User: The target is dinitrogenase iron-molybdenum cofactor biosynthesis protein.

Target sequence: MKLAIAKDGEIVSAHFGHCEKYAIFEVEGGNLARQADLLSPGHEPGRLPAFLAEHGVNAVIAGGMGPRAVDLFHANGVEVFIGIAGEIDAVAAEYAAGHLTSGESTCTQGEEGHDNCDGGCH

Starting nanobody, numbered sequentially: QVQLVESGGGLVQAGGSLRLSCAASGRSSIGGPMAWFRQAPGKEREFVAAVRYSGLTFYADSVKGRFTISRDNAKNTVFLQMNSLKPEDTAVYYCAAARRNGPVDIEEEYDYWGQGTQVTVSS

Predicted complex (target, then binder):
Amino acid sequence: MKLAIAKDGEIVSAHFGHCEKYAIFEVEGGNLARQADLLSPGHEPGRLPAFLAEHGVNAVIAGGMGPRAVDLFHANGVEVFIGIAGEIDAVAAEYAAGHLTSGESTCTQGEEGHDNCDGGCH
Amino acid sequence: QVQLVESGGGLVQAGGSLRLSCAASGRSSIGGPMAWFRQAPGKEREFVAAVRYSGLTFYADSVKGRFTISRDNAKNTVFLQMNSLKPEDTAVYYCAAARRNGPVDIEEEYDYWGQGTQVTVSS
Repeated sequence: MKLAIAKDGEIVSAHFGHCEKYAIFEVEGGNLARQADLLSPGHEPGRLPAFLAEHGVNAVIAGGMGPRAVDLFHANGVEVFIGIAGEIDAVAAEYAAGHLTSGESTCTQGEEGHDNCDGGCH
Repeated sequence: QVQLVESGGGLVQAGGSLRLSCAASGRSSIGGPMAWFRQAPGKEREFVAAVRYSGLTFYADSVKGRFTISRDNAKNTVFLQMNSLKPEDTAVYYCAAARRNGPVDIEEEYDYWGQGTQVTVSS
């Protein structure tokens, strides 16, 4: 199966839609193989979940995403982990071991009604 | 509320096969892991296998290569194909599901549980 991690350098991005790239891993039988990064297609509303699914992504990891984006990922058959922080390779290893825990989104809708959770789900 | 209903248990001779099914009822899809645990008489309940929504699978060492877990996300159903069954596999098998993504082999992380189905492997 294929795992995508929203990245900011070599750490998990705080928002799935504000990253330039996704770290891509093949995961099978507890084995983990990092692939070439996948370039984000940009910030088109609602497009990112379908884009990742079309690239064969089965799971996505990020610090945050809005509830609408979570729904769109699930509608495209993509598993979601939010509330994740840390080094890309360490997070991928915890996912492959079956020990990664999803938490609360690290991004929220803005205090002024502006949404901090980009990716087409403002 | 989610309710889990297991089926497919029974009596089988050693070396035989059984396929367990567990369907989740309710209106919500199961977004977290689905798993099988088992409890033999006089023993603690133990992890058998789990599958994430992504399709990634995990197995206890005692069943690797003999058991195969799978899920149908559209039907909220998890399956356990049990091959090369041994008398040591005799137990009540429980289906479990979690609302949230967490560790797959930690019993306490599962929110919903079936009533169990008996599997008996005769020598």

Reply: All structures and binding effects here come from computation rather than measurement.

User: The first trial changes binder Leu56 to Tyr in CDR2. The leucine rests against target Met1, Val27 and Tyr95. What happens?

Reply: The mutation is predicted to be helpful and enters the parent sequence. Tyrosine keeps those contacts, reaches target Ala96 and hydrogen-bonds to the backbones of target Gly30 and Ala96. Its ring probably covers the hydrophobic patch while its hydroxyl anchors the edge. Binder Asn101 also gains a hydrogen bond to target Glu79.

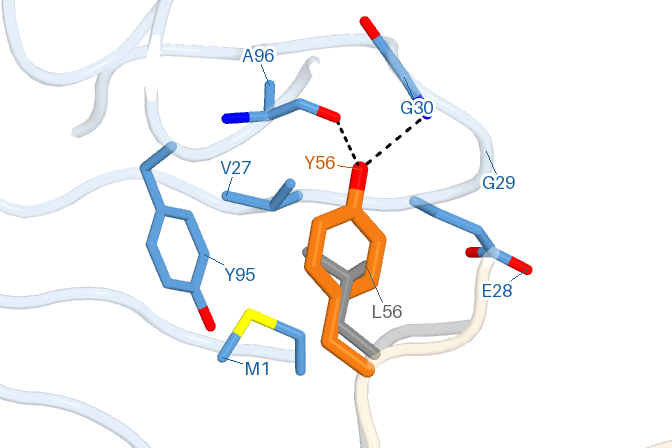
Leu56 to Tyr, with the old side chain gray, the new one orange and target residues, including Met1, Val27, Gly30, Tyr95 and Ala96, blue. Throughout, dashed lines are the polar contacts of just the one model drawn; the discussion ignores those that don't recur across predictions.

User: What about taking that Tyr56, with its packing and backbone hydrogen bonds, to Asn?

Reply: It ranks far lower. Asparagine touches only target Met1, and seems too short and polar to cover the patch or reach those backbones.

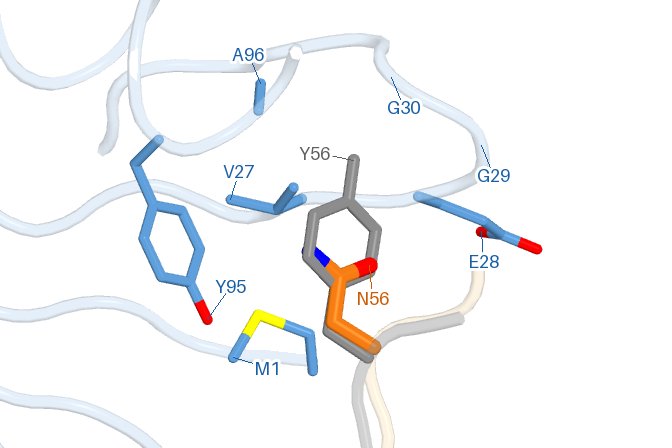
Tyr56 to Asn, beside target Met1, Val27, Gly30, Tyr95 and Ala96.

User: Binder Ser29 in CDR1 has no consistent target contact. How does Ser29 to Val fare?

Reply: It ranks higher and is carried forward. Valine meets the helix residue His74 of the target, plausibly adding a little nonpolar contact.

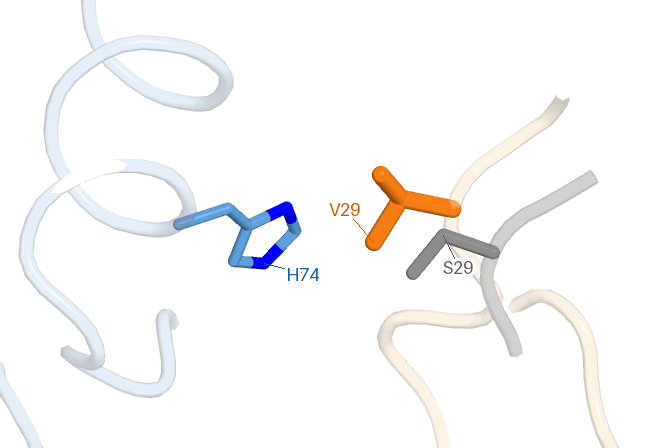
Ser29 to Val, near target His74.

User: And binder Tyr56 to Glu? The tyrosine lies against target Val27, Tyr95 and Ala96 and bonds to the Gly30 and Ala96 backbones.

Reply: This is predicted to be very harmful, and no reliable binding arrangement emerges. A carboxylate probably suits neither the hydrophobic patch nor nearby backbone carbonyls.

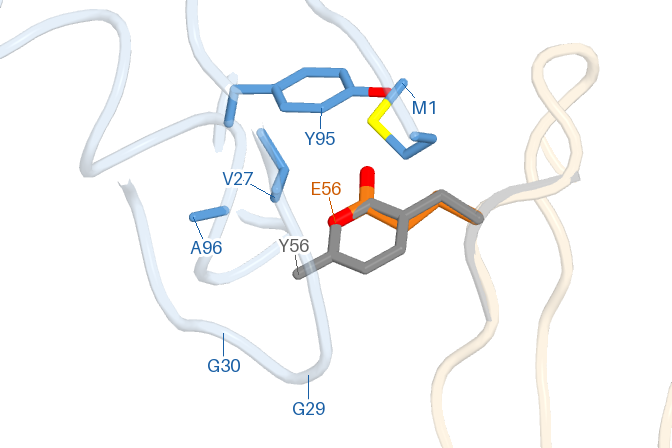
Tyr56 to Glu, laid onto the parent's pose near target Val27, Gly30, Tyr95 and Ala96.

User: Next come binder Tyr56 to Phe and Pro103 to Asp together. Tyr56 has those same contacts, while Pro103 in CDR3 grazes target residues Gly98 through Thr101.

Reply: The pair ranks far lower. Phe56 keeps the packing but cannot form the hydrogen bonds, and Asp103 sits against target His99. Losing the hydroxyl is a plausible cause, but the aspartate could also contribute.

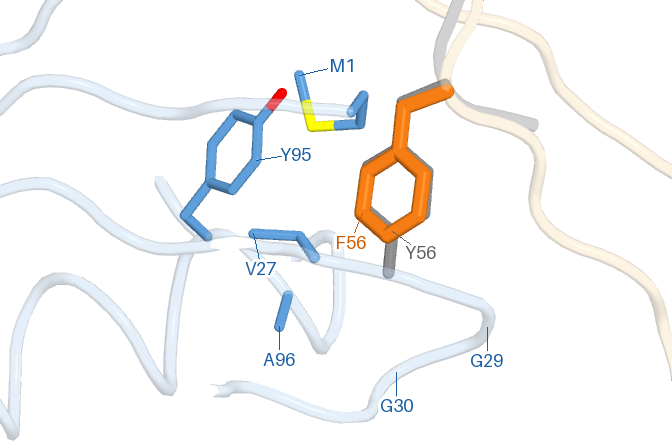
Tyr56 to Phe, beside target Val27, Gly30, Tyr95 and Ala96.

User: What of binder Ile30 to Arg with Gly31 to Tyr? Ile30 has no lasting contact, and Gly31 only brushes target His74 and Glu79.

Reply: Together they are predicted to be helpful, and both join the parent sequence. Tyr31 lies against target His74, Arg30 finds no consistent partner, and binder Asp105 gains a hydrogen bond to target His99. Ring-to-ring packing may explain the gain, though neither mutation is tested alone.

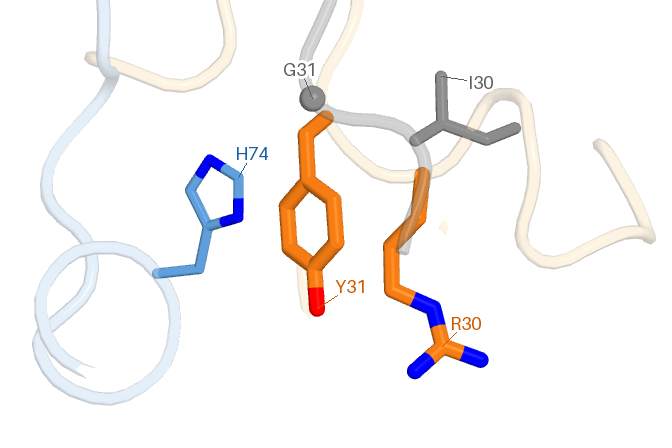
Ile30 to Arg and Gly31 to Tyr, near target His74.

User: Now binder Gly102 to Asp and Val104 to Ile. Gly102 skims target Gly98, Leu100 and Thr101, while Val104 touches target Gly98 and shares a backbone hydrogen bond with it.

Reply: This variant ranks far lower, with no dependable pose. Added charge or bulk may disturb CDR3's close approach to the target loop, but the blame cannot be divided.

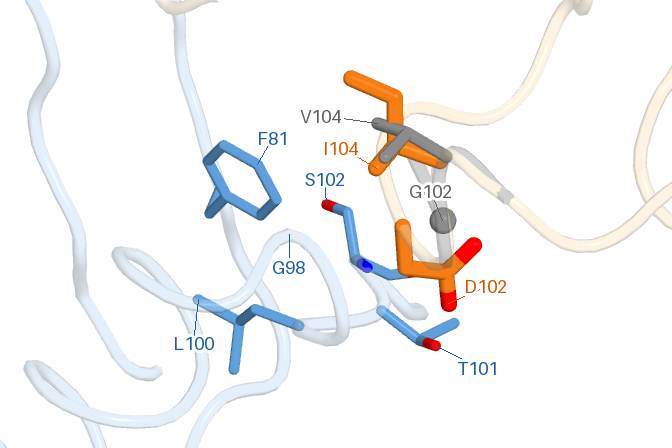
Gly102 to Asp and Val104 to Ile, laid onto the parent's pose near target Phe81, Gly98, Leu100 and Thr101.

User: Binder Pro103 rests on target His99. What does Pro103 to Arg do?

Reply: It is predicted to be harmless, though without benefit, so proline stays. Arginine still touches His99. Binder Arg52 gains a hydrogen bond to the target's Leu100 backbone while binder Asp105 loses its bond to His99, perhaps an even trade.

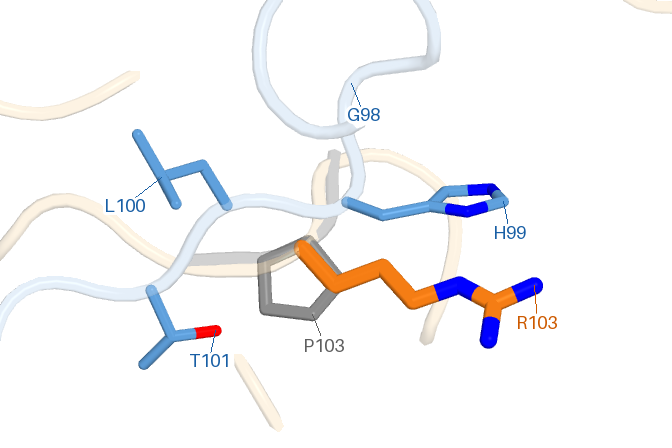
Pro103 to Arg, beside target Gly98, His99, Leu100 and Thr101.

User: Binder Tyr53 contacts target His74, Gly77, Val78 and Glu79 and hydrogen-bonds to the His74 backbone. How about Tyr53 to Phe?

Reply: The ranking barely moves, and tyrosine stays. Phenylalanine preserves the packing without the hydrogen bond, suggesting that the ring matters more than the hydroxyl here.

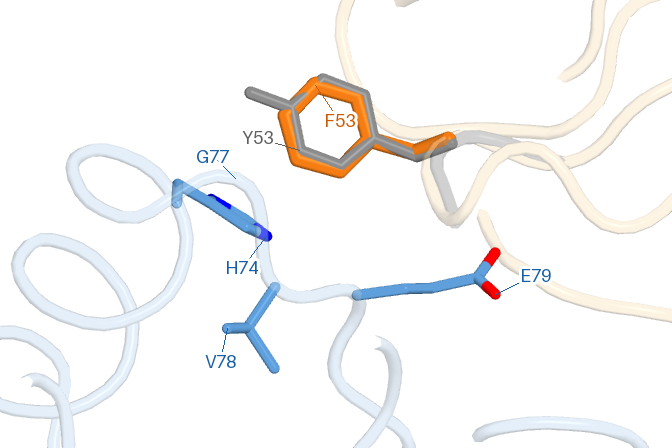
Tyr53 to Phe, beside target His74, Gly77, Val78 and Glu79.

User: And binder Gly102 to Ser, where glycine lightly touches target Gly98, Leu100 and Thr101?

Reply: That is predicted to be harmless but is not adopted. Serine makes the same glancing contacts, so a small side chain apparently fits without adding anything.

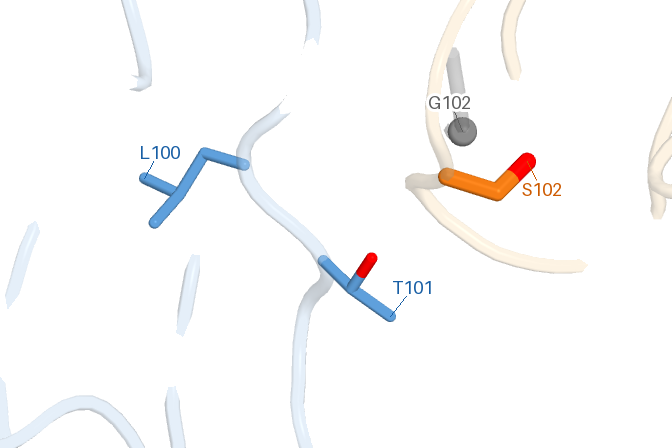
Gly102 to Ser, near target Leu100 and Thr101.

User: Suppose binder Tyr53 goes to Arg and Pro103 to Ile. The tyrosine lies along target His74 and Gly77 through Glu79, and the proline against target His99.

Reply: The combination ranks lower. Ile103 retains the His99 contact, but Arg53 merely grazes Glu79. Lost ring packing is the likelier cause, though this trial cannot separate the mutations.

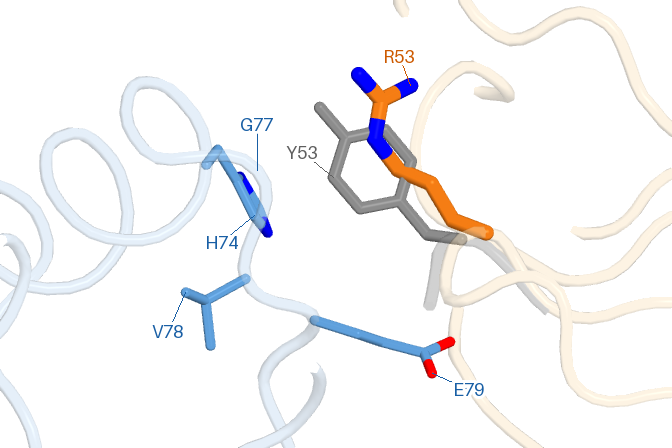
Tyr53 to Arg, beside target His74, Gly77, Val78 and Glu79.

User: What about binder Phe58 to Ser with Gly102 to Ser? Phe58 covers target Ala97 and Gly98, and Gly102 skims the neighboring loop.

Reply: The pair is predicted to be very harmful. Neither serine holds a target contact. Since Gly102 to Ser alone changes little, the loss probably comes from removing the Phe58 ring, whose flat face suits those small target residues.

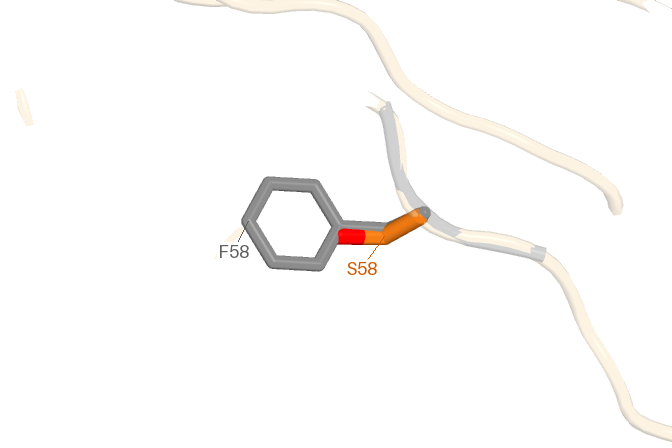
Phe58 to Ser, with the old binder laid onto the new pose and no target residue close enough to draw.

User: Binder Ser54 touches target Asn58 and Glu79 and hydrogen-bonds to target Glu79 and Tyr95. What follows from Ser54 to Thr?

Reply: It ranks far lower. Threonine keeps the packing but loses the hydrogen bonds. Binder Tyr53 also loses its hold on target His74 and Val78, although binder Pro103 picks up target Thr101. The extra methyl probably crowds a tight site and shifts CDR2.

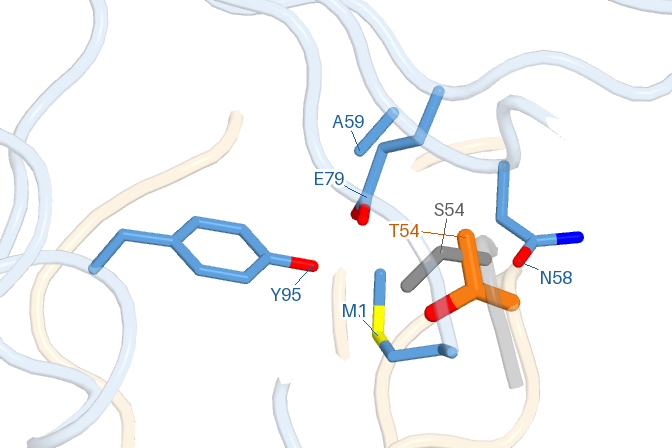
Ser54 to Thr, among target Met1, Asn58, Ala59, Glu79 and Tyr95.

User: Binder Arg52 lies against target Glu79 and Phe81, with a salt bridge to Glu79 and a hydrogen bond to the target's Gly98 backbone. What about Arg52 to Thr?

Reply: The mutation is predicted to be very harmful, leaving no trustworthy pose. Threonine likely lacks the reach and charge to link the target's strand and loop.

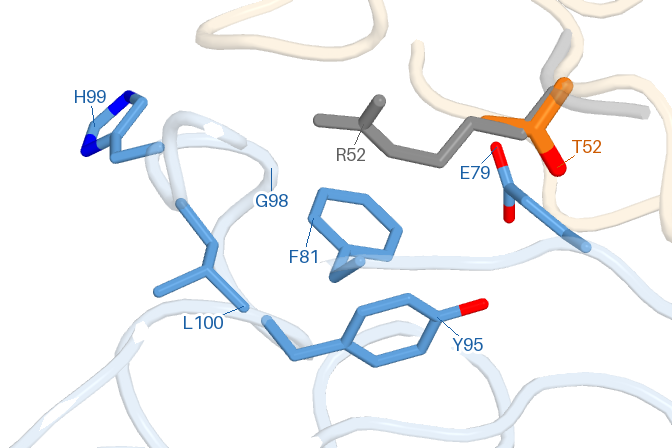
Arg52 to Thr, laid onto the parent's pose near target Glu79, Phe81 and Gly98.

User: And binder Tyr53 to Arg alone, replacing the ring that contacts target His74, Gly77, Val78 and Glu79?

Reply: It ranks lower. Arginine again only brushes Glu79, so this mutation suffices to explain the earlier drop with Pro103 to Ile. A nearby acid apparently does not make a positive charge a substitute for the ring.

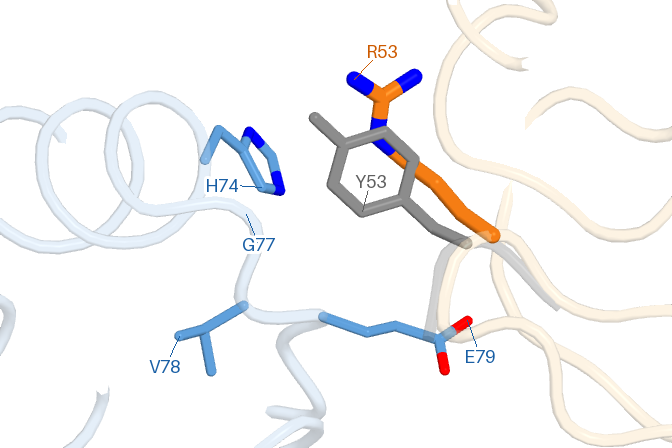
Tyr53 to Arg alone, beside target His74, Gly77, Val78 and Glu79.

User: Which design comes out best, and what does this target want?

Reply: The best carries Ser29 to Val, Ile30 to Arg, Gly31 to Tyr and Leu56 to Tyr. It ranks far higher than the start, with a confidently predicted interface.

Final sequence: QVQLVESGGGLVQAGGSLRLSCAASGRSVRYGPMAWFRQAPGKEREFVAAVRYSGYTFYADSVKGRFTISRDNAKNTVFLQMNSLKPEDTAVYYCAAARRNGPVDIEEEYDYWGQGTQVTVSS

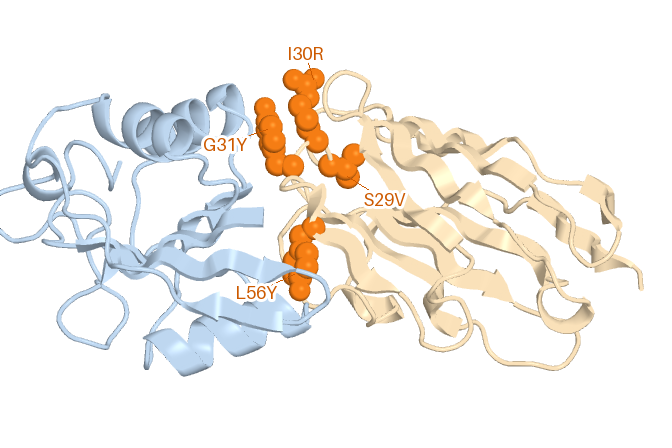
The whole final complex, with the target pale blue, the binder pale orange and side chains that differ from the start as orange spheres.

The predictions favor an interface centered on the binder's CDR2: long, positive Arg52 at target Glu79, an aromatic ring at 53, and small Ser54 bonding to target Glu79 and Tyr95. They also favor Tyr56, for both hydrophobic packing and backbone hydrogen bonds, and Phe58 over target Ala97 and Gly98.

In CDR1, the favored design has Val29, Arg30 and Tyr31, of which only Tyr31 ends up resting on target His74. In CDR3, binder Asn101 and Val104 pair with the target's backbone, and Asp105 bonds to target His99. Binder position 102 accepts glycine or serine, and 103 accepts proline or arginine.

The predictions disfavor threonine at binder positions 52 and 54, arginine at 53, short polar or acidic residues at 56, and probably serine at 58. Phe56 with Asp103, and Asp102 with Ile104, are combinations to avoid.